The starting design is an 89-residue minibinder that lays two helices against a polysaccharide deacetylase from Eubacteriales.

Target sequence: MSKCCVICVGRNADRAADRIEAYAKKADFEIVETIFKDTKSVERLKFYIERDSIISILVSSIYDISSDKDVVKGIMELAAEHGISINDESRGYEPALISFEEDNAG

Starting binder: MSDKEKKAEIARRLQEIIEAMEETKIEYASREGLSEEIKAEYKKFKAEAIVLYKQIFENLKKGNYDKTLALTDELMKKRAEFYKKLLAQ

Here is the predicted structure of the unmutated complex.
Amino acid sequence: MSKCCVICVGRNADRAADRIEAYAKKADFEIVETIFKDTKSVERLKFYIERDSIISILVSSIYDISSDKDVVKGIMELAAEHGISINDESRGYEPALISFEEDNAG
Amino acid sequence: MSDKEKKAEIARRLQEIIEAMEETKIEYASREGLSEEIKAEYKKFKAEAIVLYKQIFENLKKGNYDKTLALTDELMKKRAEFYKKLLAQ
């Protein structure tokens, strides 16, 4: 398969979507969907992850997925189980790491 | 190794594993004419990886860092074993 990705950005975050789409094209990703955060965005991410149809989820911040840190953590774990990286623009598009030390402090 | 050092090493291993799994998915998907045996082995490897990931996350949350390190090592080895077979096709 091509290097397929899904982009997930915050509600009405058109500028972030434009930046991340530009990055994705430069990195030779095929963009399957750009998701703007809404009441069903987490459900749509789970759909893509469980189908095993993408290799990466691109975000401007990991919390574009959800404001609930437990939901974000669940998505990160589910993605990792399927070999899907979550690449965070705010961290230079390096894969988001599951770190319980920082989360435990928060 | 201290617990702080073990956590840092686990984080480095998880990043390496994520990148290796991504590479494996790309390589698998790029190939045509894969034998039914390799397809079955990929399905088996994915199922084993899911079990190992769940054990890794559970032990990390519980602070069982030595067991977490051993599980990450096992997952790295299983991925390497499958990847070698894939490249030999």
């Amino acid at each position: 398969m091509s290097k397929c990705c899904v982009i997930c950005v915050g509600r009405n975050a058109d500028r972030a979507a434009d930046r991340i789409e530009a990055y994705a094209k430069k990195a030779d990703f095929e963009i399957v969907e750009t998701i703007f955060k809404d009441t069903k965005s987490v459900e749509r991410l789970k759909f893509y992850i469980e189908r095993d149809s993408i290799i990466s989820i691109l975000v401007s911040s990991i919390y574009d997925i959800s404001s609930d840190k437990d939901v974000v953590k669940g998505i990160m774990e589910l993605a990792a189980e399927h070999g899907i990286s979550i690449n965070d623009e705010s961290r230079g598009y390096e894969p988001a790491l599951i770190s319980f030390e920082e989360d435990n402090a928060g | 190794m201290s617990d702080k050092e073990k956590k840092a090493e686990i984080a480095r291993r998880l990043q390496e594993i994520i990148e290796a799994m991504e590479e494996t998915k790309i390589e698998y998907a790029s190939r045509e004419g894969l034998s039914e045996e390799i397809k079955a082995e990929y399905k088996k490897f994915k199922a084993e990886a899911i079990v190992l990931y769940k054990q890794i996350f559970e032990n990390l949350k519980k602070g069982n860092y030595d067991k977490t390190l051993a599980l990450t090592d096992e997952l790295m080895k299983k991925r390497a074993e499958f990847y070698k077979k894939l490249l030999a096709q």

Target residues are always labelled as such; all others belong to the binder. Helix 1 runs past target L97, S85 and I55 and reaches into the loops around target D52. Helix 2 rests on the target helix bearing E77, A80 and E81.

Every structure and outcome here comes from computation, with nothing measured at the bench. Each step tries one or two swaps on the reference, meaning the best design so far.

## Step 1: K25R

K25 forms a salt bridge with target D52 and hydrogen-bonds to the backbone of target I54 and H82. Is K25R predicted to make the binder stick better?

Result: No, predicted binding gets worse. The variant has no reliable pose, but arginine's broad tip may fit poorly where lysine's compact amine reaches several partners.

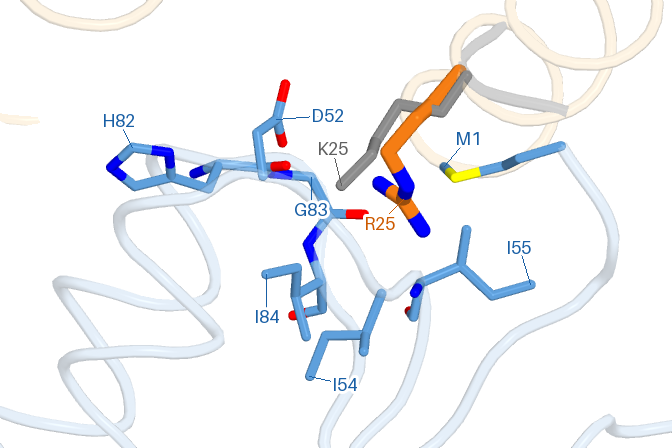
K25R overlaid on the reference pose near target D52, I54 and H82, with the old side chain gray, the new one orange and target residues blue. Here and below, any dashes link polar atoms that lie close in one sampled model; the text goes by what most predictions agree on, which may be fewer bonds.

## Step 2: A11V

A11 only grazes target L97. Is the design expected to be a worse binder after A11V?

Result: No, it should bind about the same. Valine's placement is uncertain, though so marginal a contact may matter little.

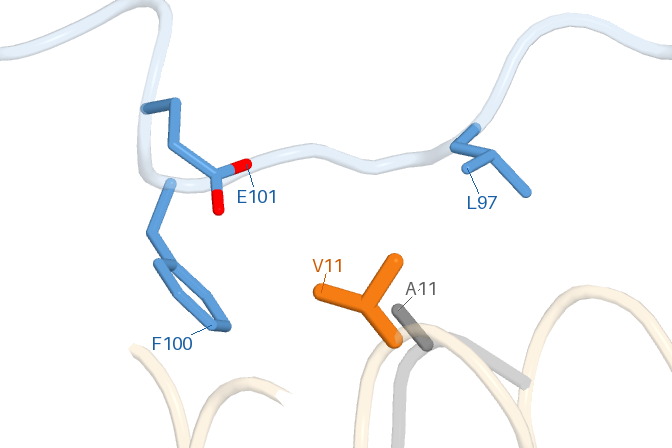
A11V beside target L97, F100 and E101.

## Step 3: E22L/I26M

E22 hydrogen-bonds to target S85, and I26 rests against target K3 and I55. Does E22L/I26M raise modelled affinity, lower it or leave it alone?

Result: The pair is predicted to be neutral, with no dependable structure. Leucine cannot make glutamate's hydrogen bond, so perhaps that bond is worth little overall, or methionine compensates.

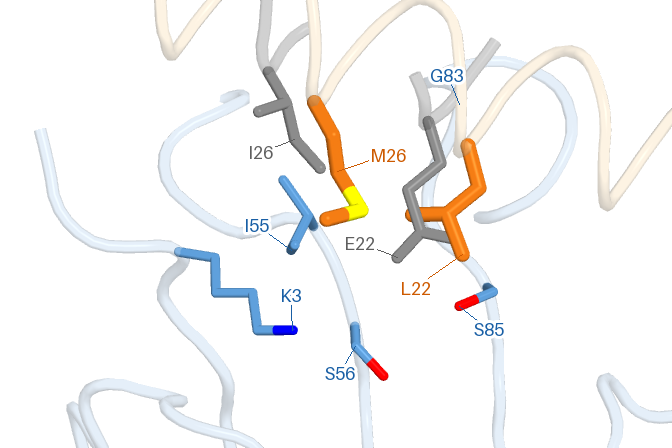
E22L/I26M with target K3, I55 and S85.

## Step 4: Y53K

Y53 lies against target A80 and E81, hydrogen-bonding to the former's backbone. Does Y53K make the binder stickier in the model?

Result: No, it is modelled as less sticky. The new contacts are unclear, but a flexible, charged lysine probably covers this patch less well than a ring does.

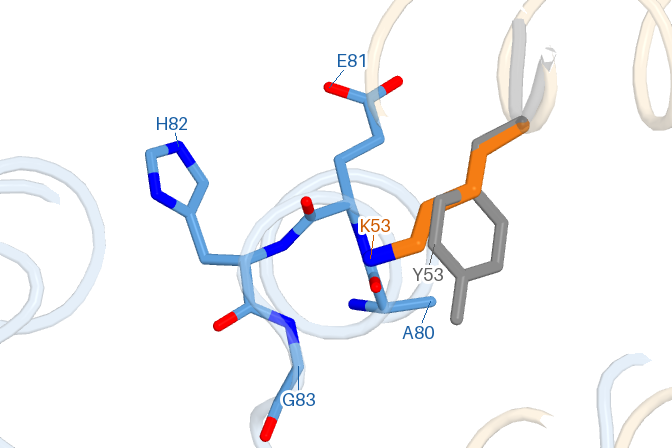
Y53K overlaid on the reference pose beside target A80 and E81.

## Step 5: K25R/F57Y

K25 ties into the loops around target D52, while F57 sits on target E77, A80 and I98. Does K25R/F57Y undermine the reference's predicted grip?

Result: Yes, it undermines predicted binding, and no trustworthy pose emerges. K25R was harmful alone, so the tyrosine need not be to blame.

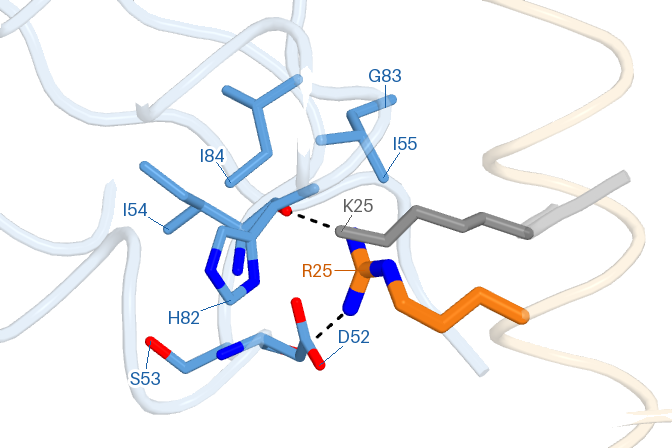
The K25R swap of this pair, near target D52, I54 and H82.

## Step 6: A11L/Q15Y

A11 brushes target L97, and Q15 leans on it. Would A11L/Q15Y give the target a stronger predicted partner?

Result: No, an equivalent one by prediction. Both new side chains contact target L97, and Y15 also reaches target P95, but the extra contact brings no clear benefit.

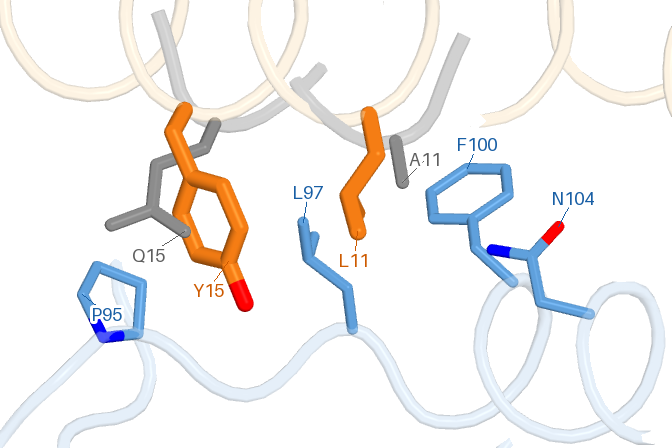
A11L/Q15Y alongside target P95, L97 and F100.

## Step 7: K46R

K46, on helix 2, makes a salt bridge to target D52. Does K46R help the binder hold on in the model?

Result: No, computed binding stays roughly where it was. The pose is uncertain, but keeping the positive charge may be enough here, unlike at position 25.

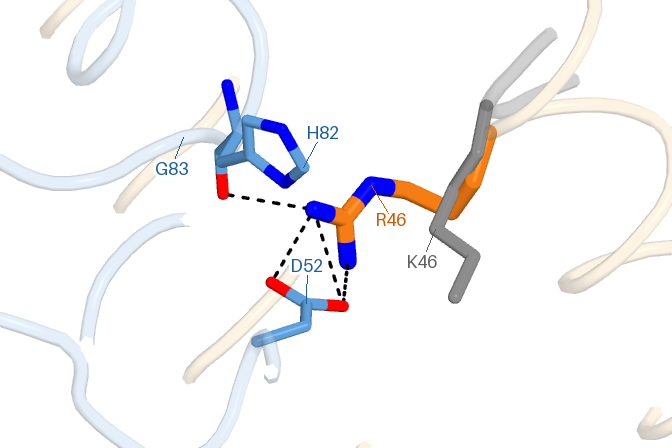
K46R near target D52, H82 and G83.

## Step 8: K7L/I26K

K7 hardly reaches target E101, whereas I26 sits against target K3 and I55. Is the K7L/I26K variant predicted to bind worse than the reference?

Result: Yes, predicted binding is worse. With no reliable structure, one guess is that K26 trades hydrophobic contact for repulsion from target K3, although neither swap is tested alone.

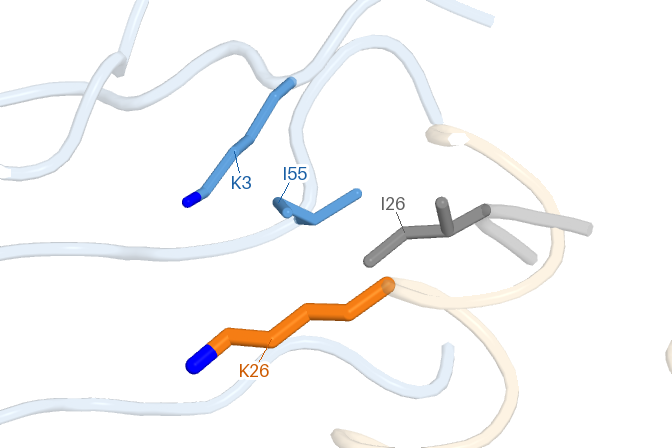
I26K next to target K3 and I55.

## Step 9: A29H

A29, on helix 1, touches target M1. Is A29H affinity-enhancing, affinity-reducing or neutral in the model?

Result: It is modelled as affinity-enhancing and joins the reference. H29 hydrogen-bonds to target D52, and the binder's pose shifts. Histidine probably helps by offering that carboxylate a donor, which alanine's side chain lacks.

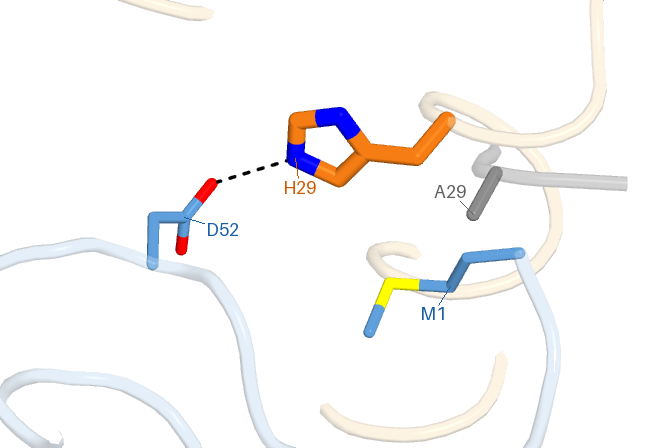
A29H with target M1 and D52.

## Step 10: E22Q

In the shifted pose, E22 hydrogen-bonds to both the side chain and the backbone of target S85. Is E22Q expected to make the binder stickier?

Result: Yes, far stickier by prediction, and the swap is carried forward. Q22 keeps a hydrogen bond to target S85, settles against target I55 and bonds to its backbone. Elsewhere, H29 gains packing and a backbone hydrogen bond at target D52, and K54 gains a salt bridge to target E81.

The likely reason is that an amide can donate hydrogen bonds as well as accept them, so it can satisfy a backbone carbonyl that a charged glutamate cannot.

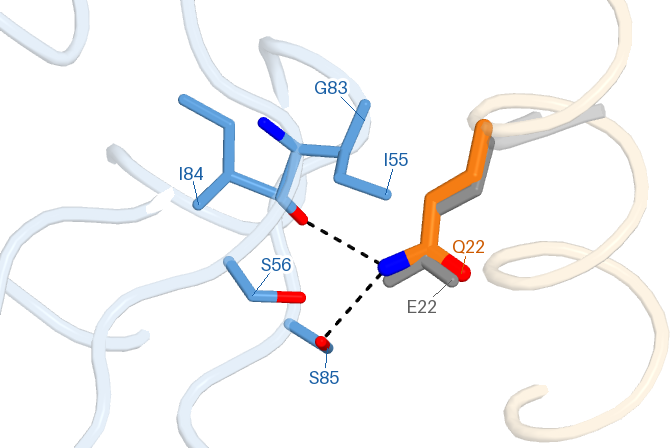
E22Q among target I55, S56 and S85.

## Step 11: A11L/Y53L

A11 now contacts target F100, and Y53 covers target A80 and E81. Does A11L/Y53L undercut what the reference does well in the model?

Result: No, it builds on the predicted binding, and both swaps are kept. L11 meets target E101 and L53 meets target E81, while L60 loses contact with target S99. The contacts do not explain the gain or show which swap earns it. Position 53 does appear to accept a nonpolar side chain without a ring.

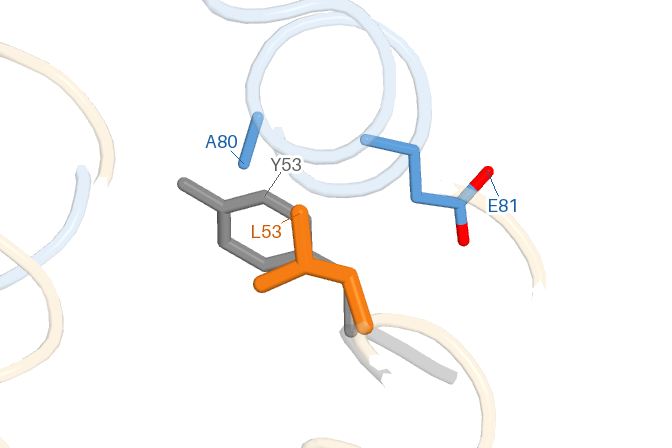
Y53L against target A80 and E81.

## Step 12: H29F

H29 nestles against target M1 and D52, hydrogen-bonding to the aspartate's side chain and backbone. Would H29F offer the target a stronger modelled partner?

Result: No, a far weaker one in the model. F29 only skims those residues, and packing is also lost between Q22 and target I55 and between Y42 and target D52. The site seems to need histidine's polar nitrogens, which a phenyl ring cannot replace.

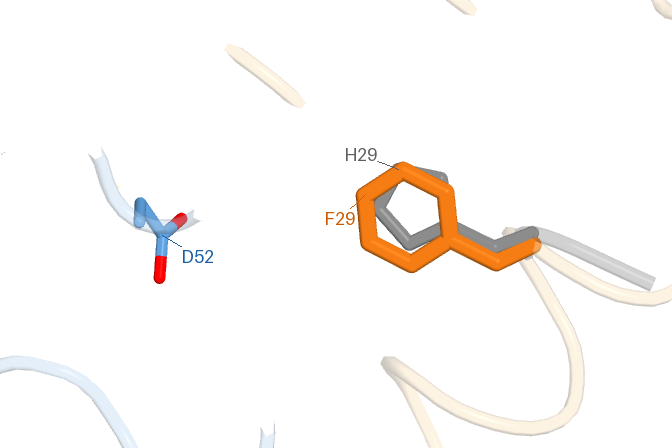
H29F near target D52, with the reference binder overlaid on the new pose.

## Step 13: K7D

K7 makes only glancing contact with target A105. Does reversing its charge with K7D improve computed binding?

Result: No, computed binding is about unchanged. D7 contacts target F100, and L11 and Q15 pick up target L97, but this edge of the interface appears tolerant of either charge.

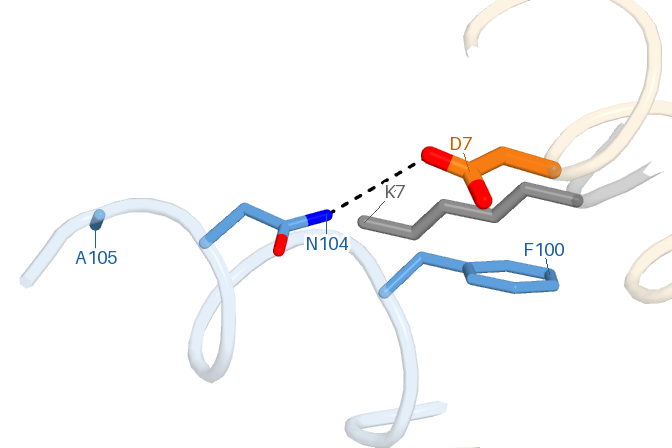
K7D beside target F100, N104 and A105.

## Step 14: I26P/F57I

I26 touches target M1 and I55 and shares a backbone hydrogen bond with the methionine. F57 spans target E77, A80 and L97. Does I26P/F57I leave a poorer predicted binder?

Result: Yes, it is predicted to bind far worse, and its pose is unresolved. Proline may distort helix 1, and isoleucine may cover less than the ring did. Either or both could be responsible.

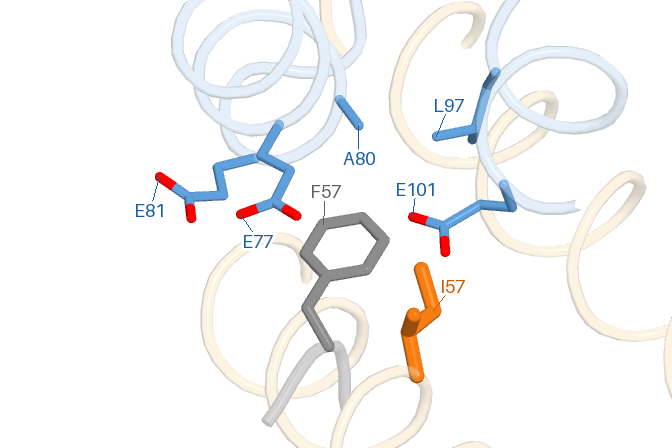
F57I overlaid on the reference pose near target E77, A80 and L97.

## Step 15: K61Y

K61 forms a salt bridge with target E77. Is K61Y a gain, a loss or neutral for predicted affinity?

Result: Neutral, by prediction. Y61 hydrogen-bonds to target E77 and lies against target K73, E77 and F100, which plausibly makes up for the lost salt bridge.

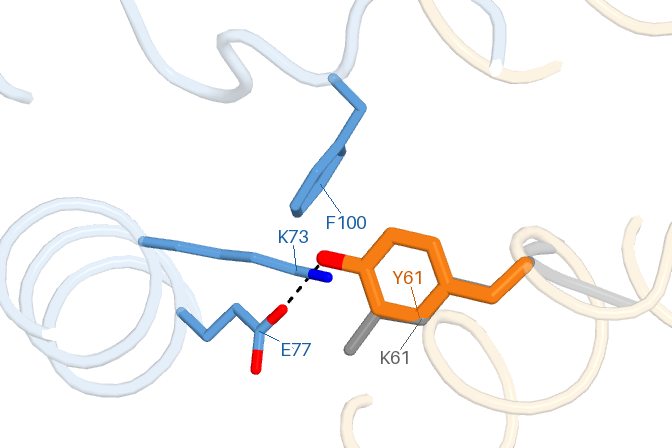
K61Y with target K73, E77 and F100.

## Step 16: M21K

M21 presses on target H82 and G83. Does M21K make the modelled binder stickier?

Result: No, it is modelled as about equally sticky. K21 keeps both contacts and adds a hydrogen bond to the backbone of target E81. Lysine's long carbon chain probably stands in for methionine.

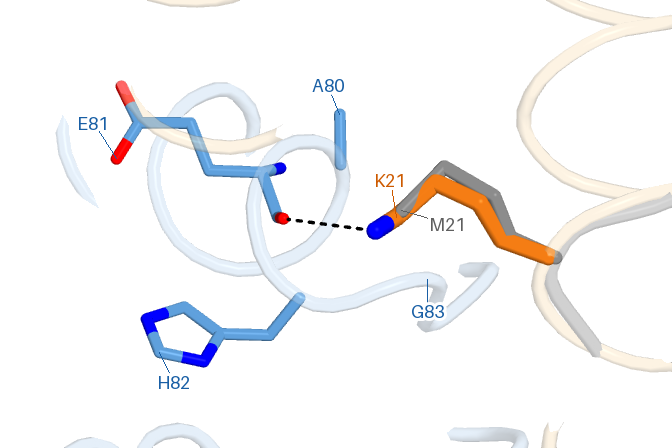
M21K near target E81, H82 and G83.

## Step 17: K7Y/K54G

K7 scarcely meets target A105, while K54 lies along target E81 and forms a salt bridge with it. Does K7Y/K54G erode the reference's predicted hold?

Result: Yes, predicted binding falls sharply. Y7 gains packing and backbone hydrogen bonds at target F100 and E101, but G54 hardly reaches target E81, and I50 loses contact with it too. Glycine is the likelier culprit, since it removes the salt bridge and tends to destabilize helices, though it is not tested alone.

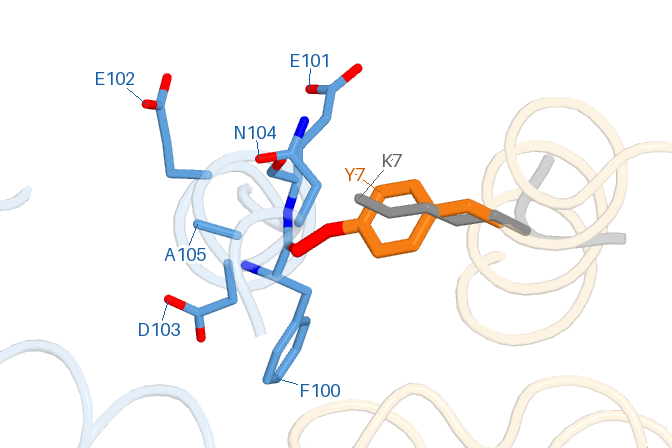
K7Y alongside target F100 and E101.

## Step 18: K25P

K25 now rests against target M1 and D52 and still hydrogen-bonds to the backbone of target I54 and H82. Is K25P expected to give the target a stronger partner?

Result: No, a far weaker predicted partner, with no dependable pose. Proline cannot donate those hydrogen bonds and probably disrupts helix 1 as well.

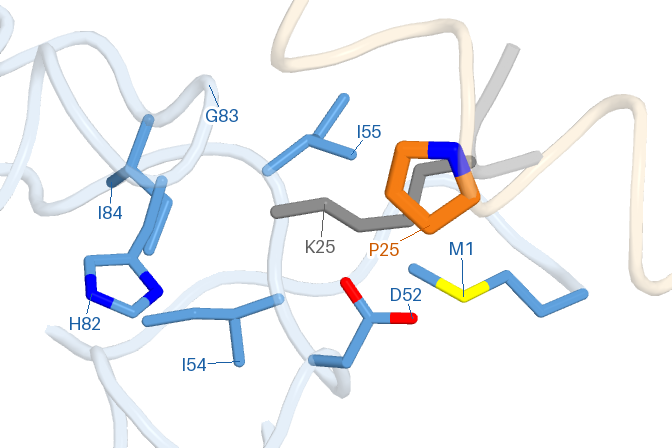
K25P overlaid on the reference pose among target D52, I54 and H82.

## The best design

The overall best carries A11L/E22Q/A29H/Y53L. It is predicted to bind far better than the start, and its interface is modelled with confidence.

Final binder: MSDKEKKAEILRRLQEIIEAMQETKIEYHSREGLSEEIKAEYKKFKAEAIVLLKQIFENLKKGNYDKTLALTDELMKKRAEFYKKLLAQ

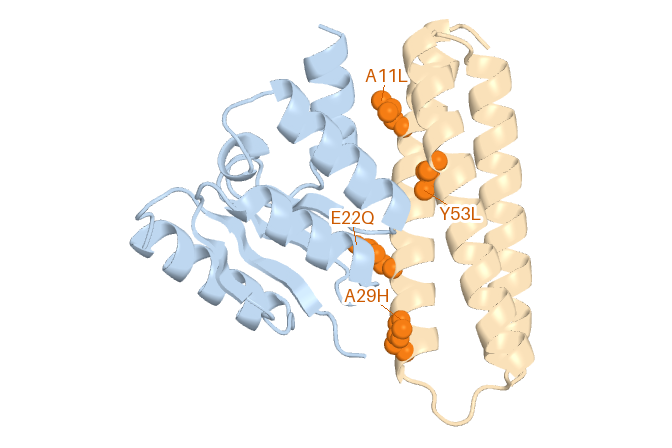
The final complex, with the target pale blue, the binder pale orange and side chains that differ from the start as orange spheres.

## What this target wants

The predictions favor well-placed hydrogen-bond donors on helix 1: glutamine at 22 for target I55 and S85, lysine at 25 for the backbone of target I54 and H82, and histidine at 29 for target D52. Y42 and K46 also engage that aspartate.

On helix 2, they favor keeping K54 paired with target E81, flanked by nonpolar I50, L53 and F57. A hydrophobic side chain appears to suit position 26, and the leucines at 11 and 53 are supported as a pair. Positions 7, 15, 21, 46 and 61 accept some substitutions without a predicted gain.

The predictions argue against arginine or proline at 25, phenylalanine at 29 and lysine at 53. Paired swaps also cast suspicion on lysine or proline at 26, glycine at 54 and isoleucine at 57. Extra contacts at the rim are not expected to make up for losing the central ones.